Researcher: The target is a response regulatory domain-containing protein from Betaproteobacteria: MSSARATDPPPGTLNCFLVEDSPLIRENLIATLQEMLDLEVVGQAEDEAGALRWLHDEAVPCDIVIIDIFLKRGTGLSLLPKARLLQPEAKLVVLSNYATADMRRRCAELGADRVFDKSSELDELIAYCLDLASSRA

The starting nanobody, numbered sequentially along its chain, is: QLQLVESGGGLVQAGGSLRLSCTASGSTYVAGWFRQGPGKEREFVAYIDLNEDEIYYADSVKGRFTISRDNAKNTLYLQMNSLKSEDTAVYYCAATGANGPRRAVWGKGTRVTVSS

Structure prediction before any mutation:
């Protein structure tokens, strides 16, 4: 039971796809998530087009898709229903600096499982991911 | 509650054609076809996005399959030409509701068997 070979996957690792347009914020978020969680970022994108290319061309199932959308034009909202179809087993999570009640309702209508405020709810995101890892172990 | 019903599956010889239909009980935002072959995981085939006029196909079916949509009838179609034995699968349609639930809705599937 305790044989850990090079070919055995580590148990309980969450596979994450991350969409974030700022390279600095993206690097900091990845570092934080990997420090606090057993999580592998299996893909990343800077915008909707890059996210859809990865989702279409990479058929790697994810446990969680994190979309950090700062929506000046509203184009990031159209990603949610497509991600819902293309990753049917993943939890869709929005991480936003502008997580008003209206934004939360809008994202939920488009298929998001949760919305977290990036400036004040990062601890809640981490707790959510810990629960998710536990339920998928 | 959005409901989806597939039809049009059957037995066909390699090189033949079939047309699948999926009728939705209401309007959808994004709709697509998926399939699961024997002993394989479910895989993406094609989708269409009503609002962005966007169509995408998996590489394995490009040039052979055509997705289309009749919005007045809430019906999605998959025309399958030049069928191969590796196209044998249960085919599912899936959609997200235009004003409805946050999760994708799946049909029960329709079986396509391609014999050589």
């Amino acid at each position: 039971m305790s044989s850990a070979r090079a070919t055995d996957p580590p148990p309980g690792t969450l596979n994450c796809f991350l969409v974030e347009d700022s390279p600095l914020i993206r690097e900091n978020l990845i570092a934080t998530l990997q420090e606090m969680l057993d999580l592998e970022v299996v893909g990343q994108a800077e915008d909707e087009a890059g996210a859809l290319r990865w989702l279409h061309d990479e058929a790697v199932p994810c446990d969680i898709v994190i979309i950090d959308i700062f929506l000046k034009r509203g184009t990031g909202l159209s990603l949610l229903p497509k991600a819902r179809l293309l990753q049917p087993e993943a939890k869709l999570v929005v991480l936003s600096n502008y997580a008003t009640a209206d934004m939360r309702r809008r994202c939920a209508e488009l298929g998001a499982d949760r919305v977290f405020d990036k400036s004040s709810e990062l601890d809640e995101l981490i707790a959510y991911c810990l629960d998710l890892a536990s339920s998928r172990a | 509650q959005l409901q989806l019903v597939e039809s049009g599956g059957g037995l066909v010889q390699a090189g033949g054609s079939l047309r699948l239909s999926c009728t939705a009980s209401g309007s959808t935002y994004v709709a697509g076809w998926f399939r699961q072959g024997p002993g394989k995981e479910r895989e993406f085939v094609a989708y269409i996005d009503l609002n962005e006029d966007e169509i995408y196909y998996a590489d394995s079916v490009k040039g052979r399959f055509t997705i289309s949509r009749d919005n007045a009838k809430n019906t999605l179609y998959l025309q399958m030409n030049s069928l191969k034995s590796e196209d044998t699968a249960v085919y599912y349609c899936a959609a997200t509701g235009a004003n409805g639930p946050r999760r994708a809705v799946w049909g029960k599937g329709t079986r396509v068997t391609v014999s050589s």

Modeller: All structures and outcomes here are computed rather than measured, with each effect judged by comparing scores of predicted interfaces.

Researcher: The first round pairs Y56N in the binder's CDR2 region with T96W in CDR3. Tyr56 rests against the target's His56, and Thr96 against its Arg84. What happens?

Modeller: The variant is inferior by the score, so the starting design remains the template. It cannot be placed reliably on the target. Losing one aromatic ring or crowding in another could be responsible.

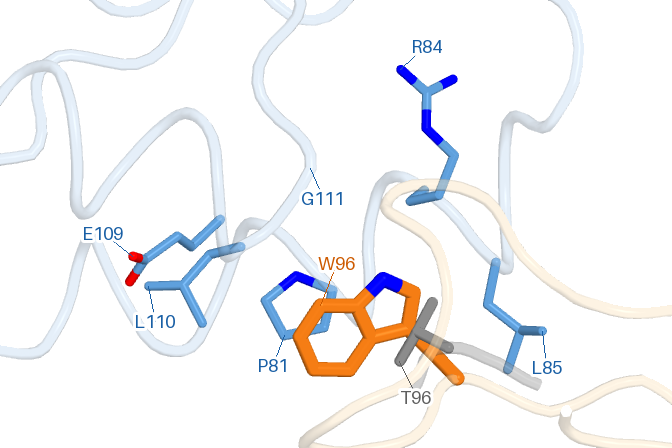
T96W near target Arg84 and Leu85, with the old side chain gray, the new one orange and target residues blue. The close-ups each come from a single predicted structure, whose polar contacts are dashed; the text goes by what most predictions agree on, which may be fewer bonds.

Researcher: What about Y47Q with E52Y, around CDR2? Tyr47 hydrogen-bonds to target His56 and touches Leu86, while Glu52 forms a salt bridge with target Lys82.

Modeller: The modelled interface deteriorates, and the template stays. No dependable binding arrangement emerges. Both replacements remove a polar partner of the target, so either may contribute.

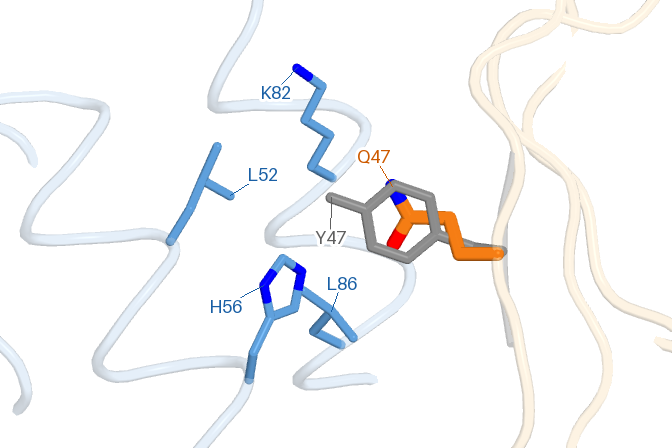
Y47Q laid onto the earlier design's pose, beside target His56, Lys82 and Leu86.

Researcher: Next are T96V and A104V in CDR3. Thr96 contacts target Arg84, and Ala104 contacts the adjacent Leu85.

Modeller: The pair is computed to be favorable and enters the template. Both valines touch target Arg84 and Leu85, Val104 also reaches Pro88, and binder Tyr47 gains contact with Leu85. More nonpolar surface around this helix probably helps, though this round cannot apportion the credit.

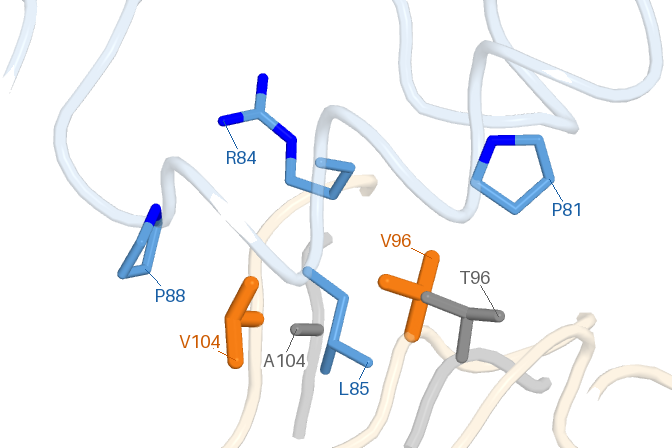
T96V and A104V with target Pro81, Arg84, Leu85 and Pro88.

Researcher: How do Y29A and E52L fare? In this template, CDR1's Tyr29 lies against target Pro81, Glu109 and Leu110, while Glu52 has no consistent partner.

Modeller: The variant is superior by the score and becomes the template. Ala29 makes no lasting contact, and Leu52 only grazes target Ser78 and Lys82. These contacts do not explain the gain, and one replacement could be masking a cost of the other.

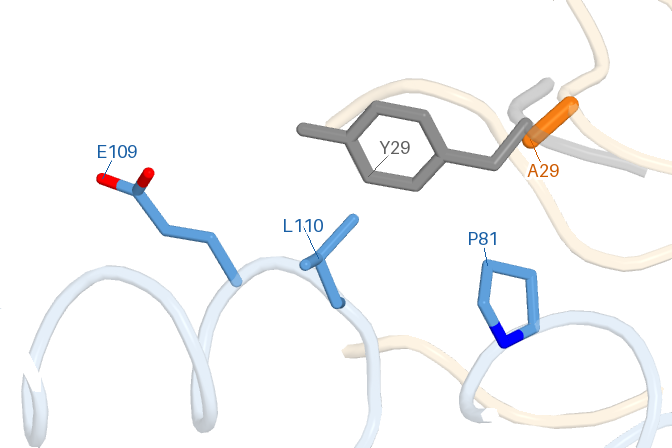
Y29A with target Pro81, Glu109 and Leu110.

Researcher: Then A29Y puts tyrosine back where alanine has no regular contact. What follows?

Modeller: The modelled interface improves, and tyrosine is carried forward. It covers target Pro81 and Leu110 and hydrogen-bonds to the Glu109 backbone, while binder Pro101 gains contacts with target Glu109 and Gly111. A ring tipped with a hydroxyl seems to suit this mix of nonpolar side chains and exposed backbone. Since E52L is the only net change over these two rounds, it is also favorable by itself.

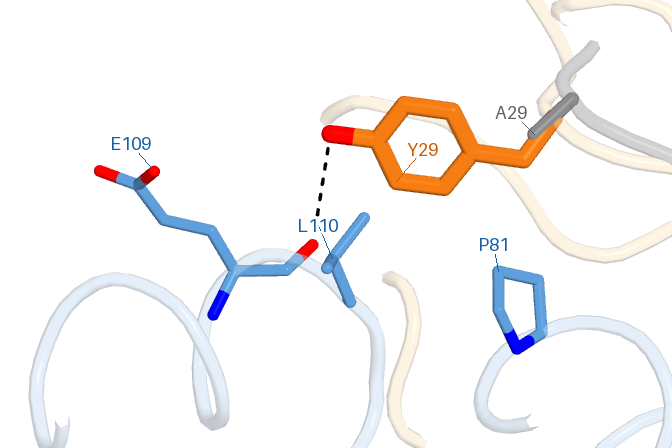
A29Y with target Pro81, Glu109 and Leu110.

Researcher: Consider Y47L with A94I. Tyr47 hydrogen-bonds to target His56 and leans on Lys82, Leu85 and Leu86. The binder's Ala94, at the base of CDR3, just brushes target Leu85.

Modeller: That combination is far inferior by the score and is dropped. The prediction yields no trustworthy complex. Leucine lacks tyrosine's hydroxyl and reach, and isoleucine may crowd the loop's base, but their effects cannot be separated.

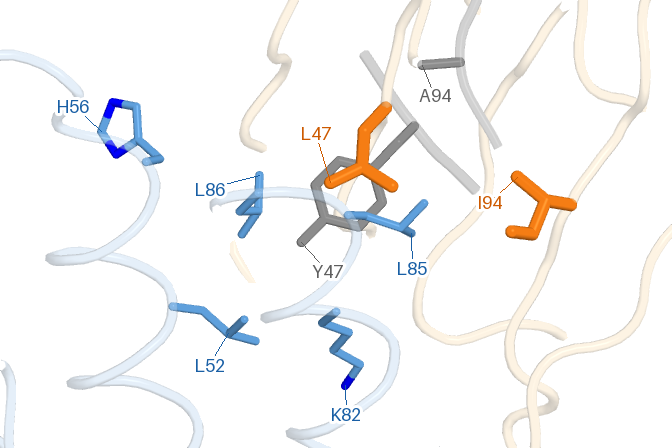
Y47L and A94I with target His56, Lys82, Leu85 and Leu86.

Researcher: What does D49E do? Asp49, in CDR2, sits against target Lys82 and forms a salt bridge with it.

Modeller: The modelled interface deteriorates sharply, so aspartate stays. Glu49 still touches Lys82, but the salt bridge disappears. Binder Tyr29 also loses its hydrogen bond, and Pro101 its contacts with target Glu109 and Gly111. The charge is unchanged, so the extra methylene probably misplaces the carboxylate.

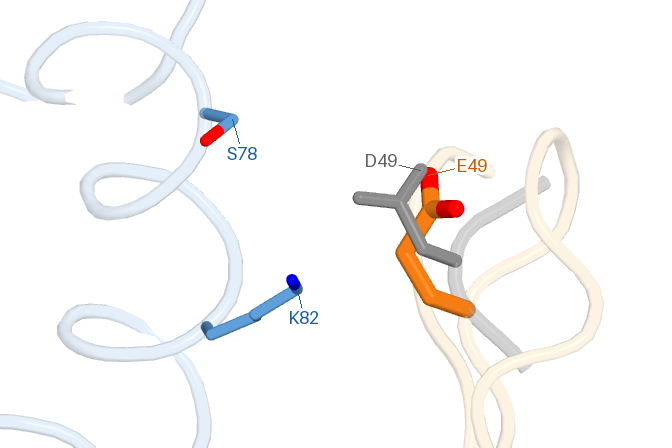
D49E with target Ser78 and Lys82.

Researcher: And T28V in CDR1, where threonine has no persistent contact with the target?

Modeller: It is computed to be favorable and joins the template. Valine has no persistent contact either, so the interface offers no direct explanation. Swapping a hydroxyl for a methyl might influence how the loop presents neighboring Tyr29.

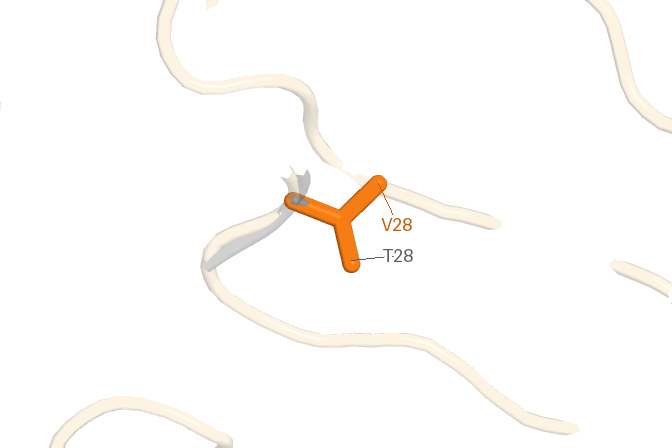
T28V, with no target residue close enough to be drawn.

Researcher: Now V104R. The valine lies against target Arg84, Leu85 and Pro88.

Modeller: By the score it is far inferior, and the template keeps valine. Arg104 touches target Leu85 and Pro88 and hydrogen-bonds to the Leu85 backbone. Other polar contacts appear, including a salt bridge from binder Glu54 to target Lys82, but binder Tyr29 loses its hydrogen bond. A long, positive side chain near target Arg84 may shift the binder at a cost the new bonds cannot repay.

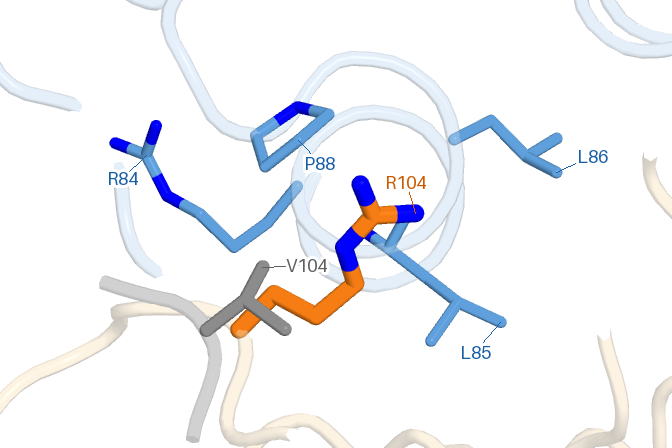
V104R with target Arg84, Leu85, Leu86 and Pro88.

Researcher: How about A94L alone? The alanine only skims target Leu85.

Modeller: It is computed to be strongly unfavorable and is not retained. Leu94 reaches target Leu85 and Pro88, but binder Phe34 loses its contact with Leu85, binder Tyr56 leaves target Leu52, and the Tyr29 hydrogen bond goes. The added bulk seems to displace existing packing.

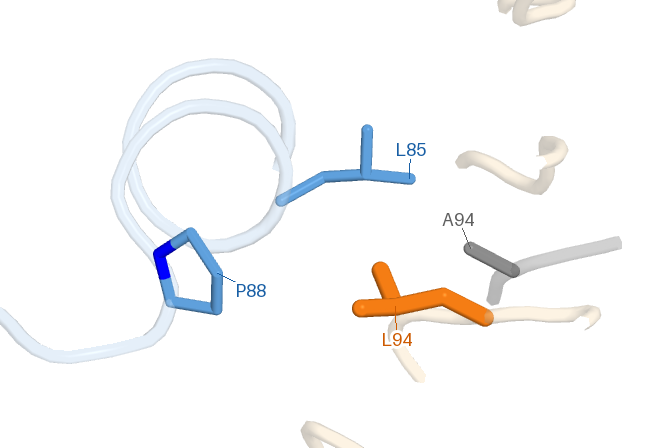
A94L with target Leu85 and Pro88.

Researcher: D49H replaces the aspartate that pairs with target Lys82. What is the result?

Modeller: The modelled interface deteriorates greatly, leaving the template unchanged. The variant finds no convincing position on the target. Histidine is bulkier and lacks the negative charge, so together with D49E this suggests that both charge and length matter.

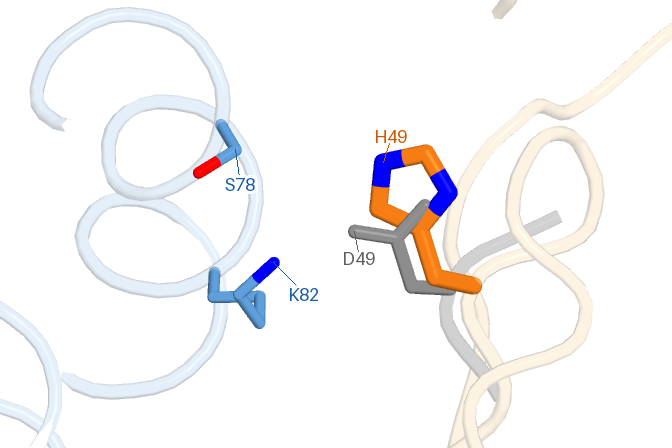
D49H laid onto the earlier design's pose, beside target Ser78 and Lys82.

Researcher: Take G97A with R103K, both in CDR3. Gly97 has no stable target contact, and Arg103 lightly touches target Arg84.

Modeller: Together they are computed to be highly unfavorable, and neither is kept. Ala97 grazes target Glu109, and Lys103 grazes Arg84. Binder Tyr29 loses its hydrogen bond, and Tyr56 parts from target Leu52 and Lys82. The loop may need glycine's flexibility, although the lysine could also be responsible.

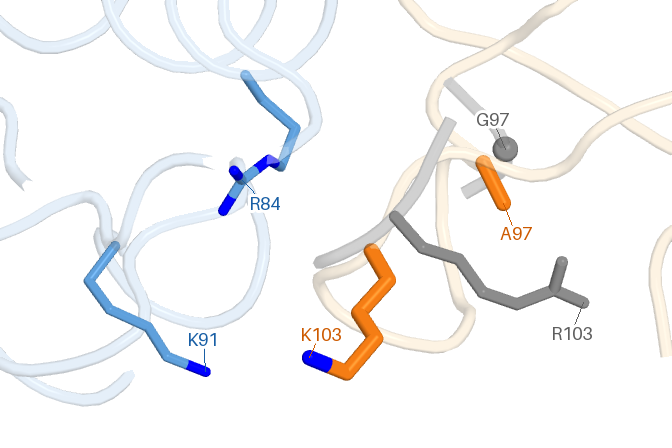
R103K and G97A with target Arg84 and Lys91.

Researcher: What of V104A, shortening the valine that meets target Arg84, Leu85 and Pro88?

Modeller: The score is essentially unchanged, so valine remains. Alanine makes only faint contact with those residues, implying that close packing here adds little. That points to T96V as the likelier source of the earlier paired gain.

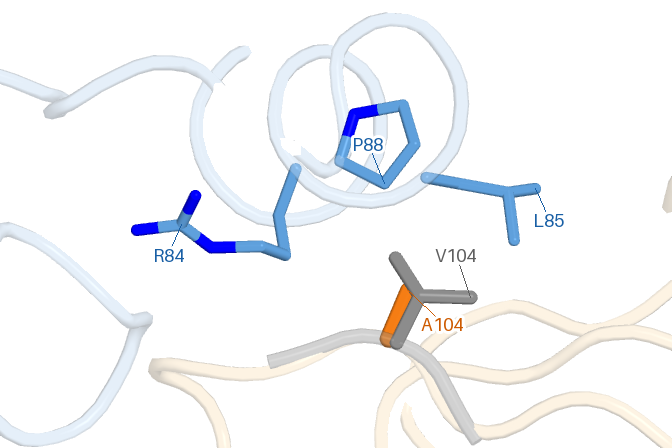
V104A with target Arg84, Leu85 and Pro88.

Researcher: And Y56L? The binder's Tyr56 now rests on target Leu52, His56 and Lys82.

Modeller: The variant is markedly inferior by the score, and tyrosine stays. Leu56 retains only the His56 contact, while binder Tyr29 and Tyr47 lose their hydrogen bonds. Binder Glu54 gains a salt bridge with target Lys82 but approaches the like-charged Glu48. The broad ring probably helps orient the binder in a way leucine cannot.

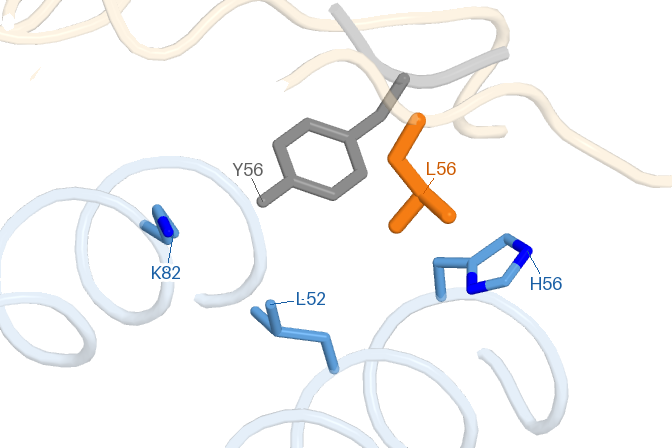
Y56L with target Leu52, His56 and Lys82.

Researcher: V104S puts a small polar residue where valine contacts target Arg84, Leu85 and Pro88. How does it compare?

Modeller: It is computed to be about neutral, and the template stands. Serine just brushes target Arg84 and Pro88. This position apparently accepts small side chains whether polar or not.

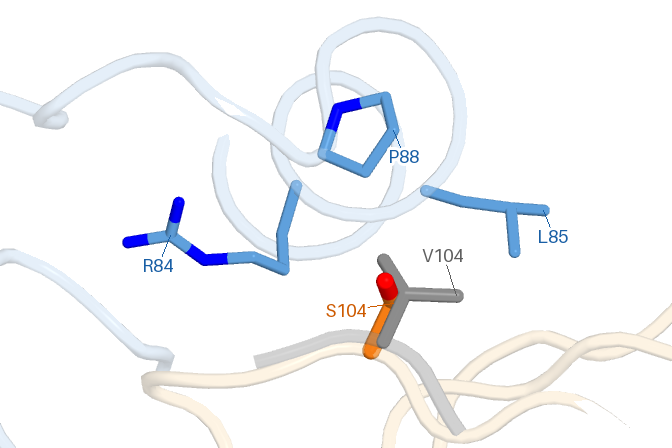
V104S with target Arg84, Leu85 and Pro88.

Researcher: Which design ranks highest overall?

Modeller: The one carrying T28V, E52L, T96V and A104V. It is far superior to the start by the score, and its interface is predicted with confidence: QLQLVESGGGLVQAGGSLRLSCTASGSVYVAGWFRQGPGKEREFVAYIDLNLDEIYYADSVKGRFTISRDNAKNTLYLQMNSLKSEDTAVYYCAAVGANGPRRVVWGKGTRVTVSS

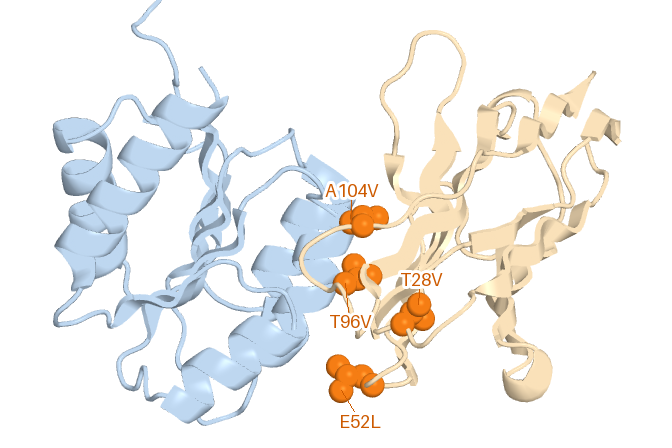
The whole final complex, with the target pale blue, the binder pale orange and side chains that differ from the start as orange spheres.

Researcher: What does this target want from a binder?

Modeller: The predictions favor aromatic and compact nonpolar side chains over the target's helical Pro81, Leu85 and Leu86 and the adjoining Pro88. The binder supplies these through Val30, Phe34, Phe44, Val96 and Trp106, although only position 96 among them is varied here. Tyrosines extend the interface: Tyr29 reaches the target's Glu109 backbone, and Tyr56 spans its Leu52, His56 and Lys82. Binder Tyr47 hydrogen-bonds to target His56, though its importance is inferred only from paired replacements. Opposite target Lys82, the short, acidic Asp49 is preferred.

The predictions also favor binder Val28 and Leu52, for reasons the contacts leave open, and accept valine, alanine or serine at 104. They argue against bulk at 94, arginine at 104, lengthening or neutralizing Asp49, removing the interface tyrosines, and combining G97A with R103K. New contacts are best avoided when they come at the expense of this modelled network.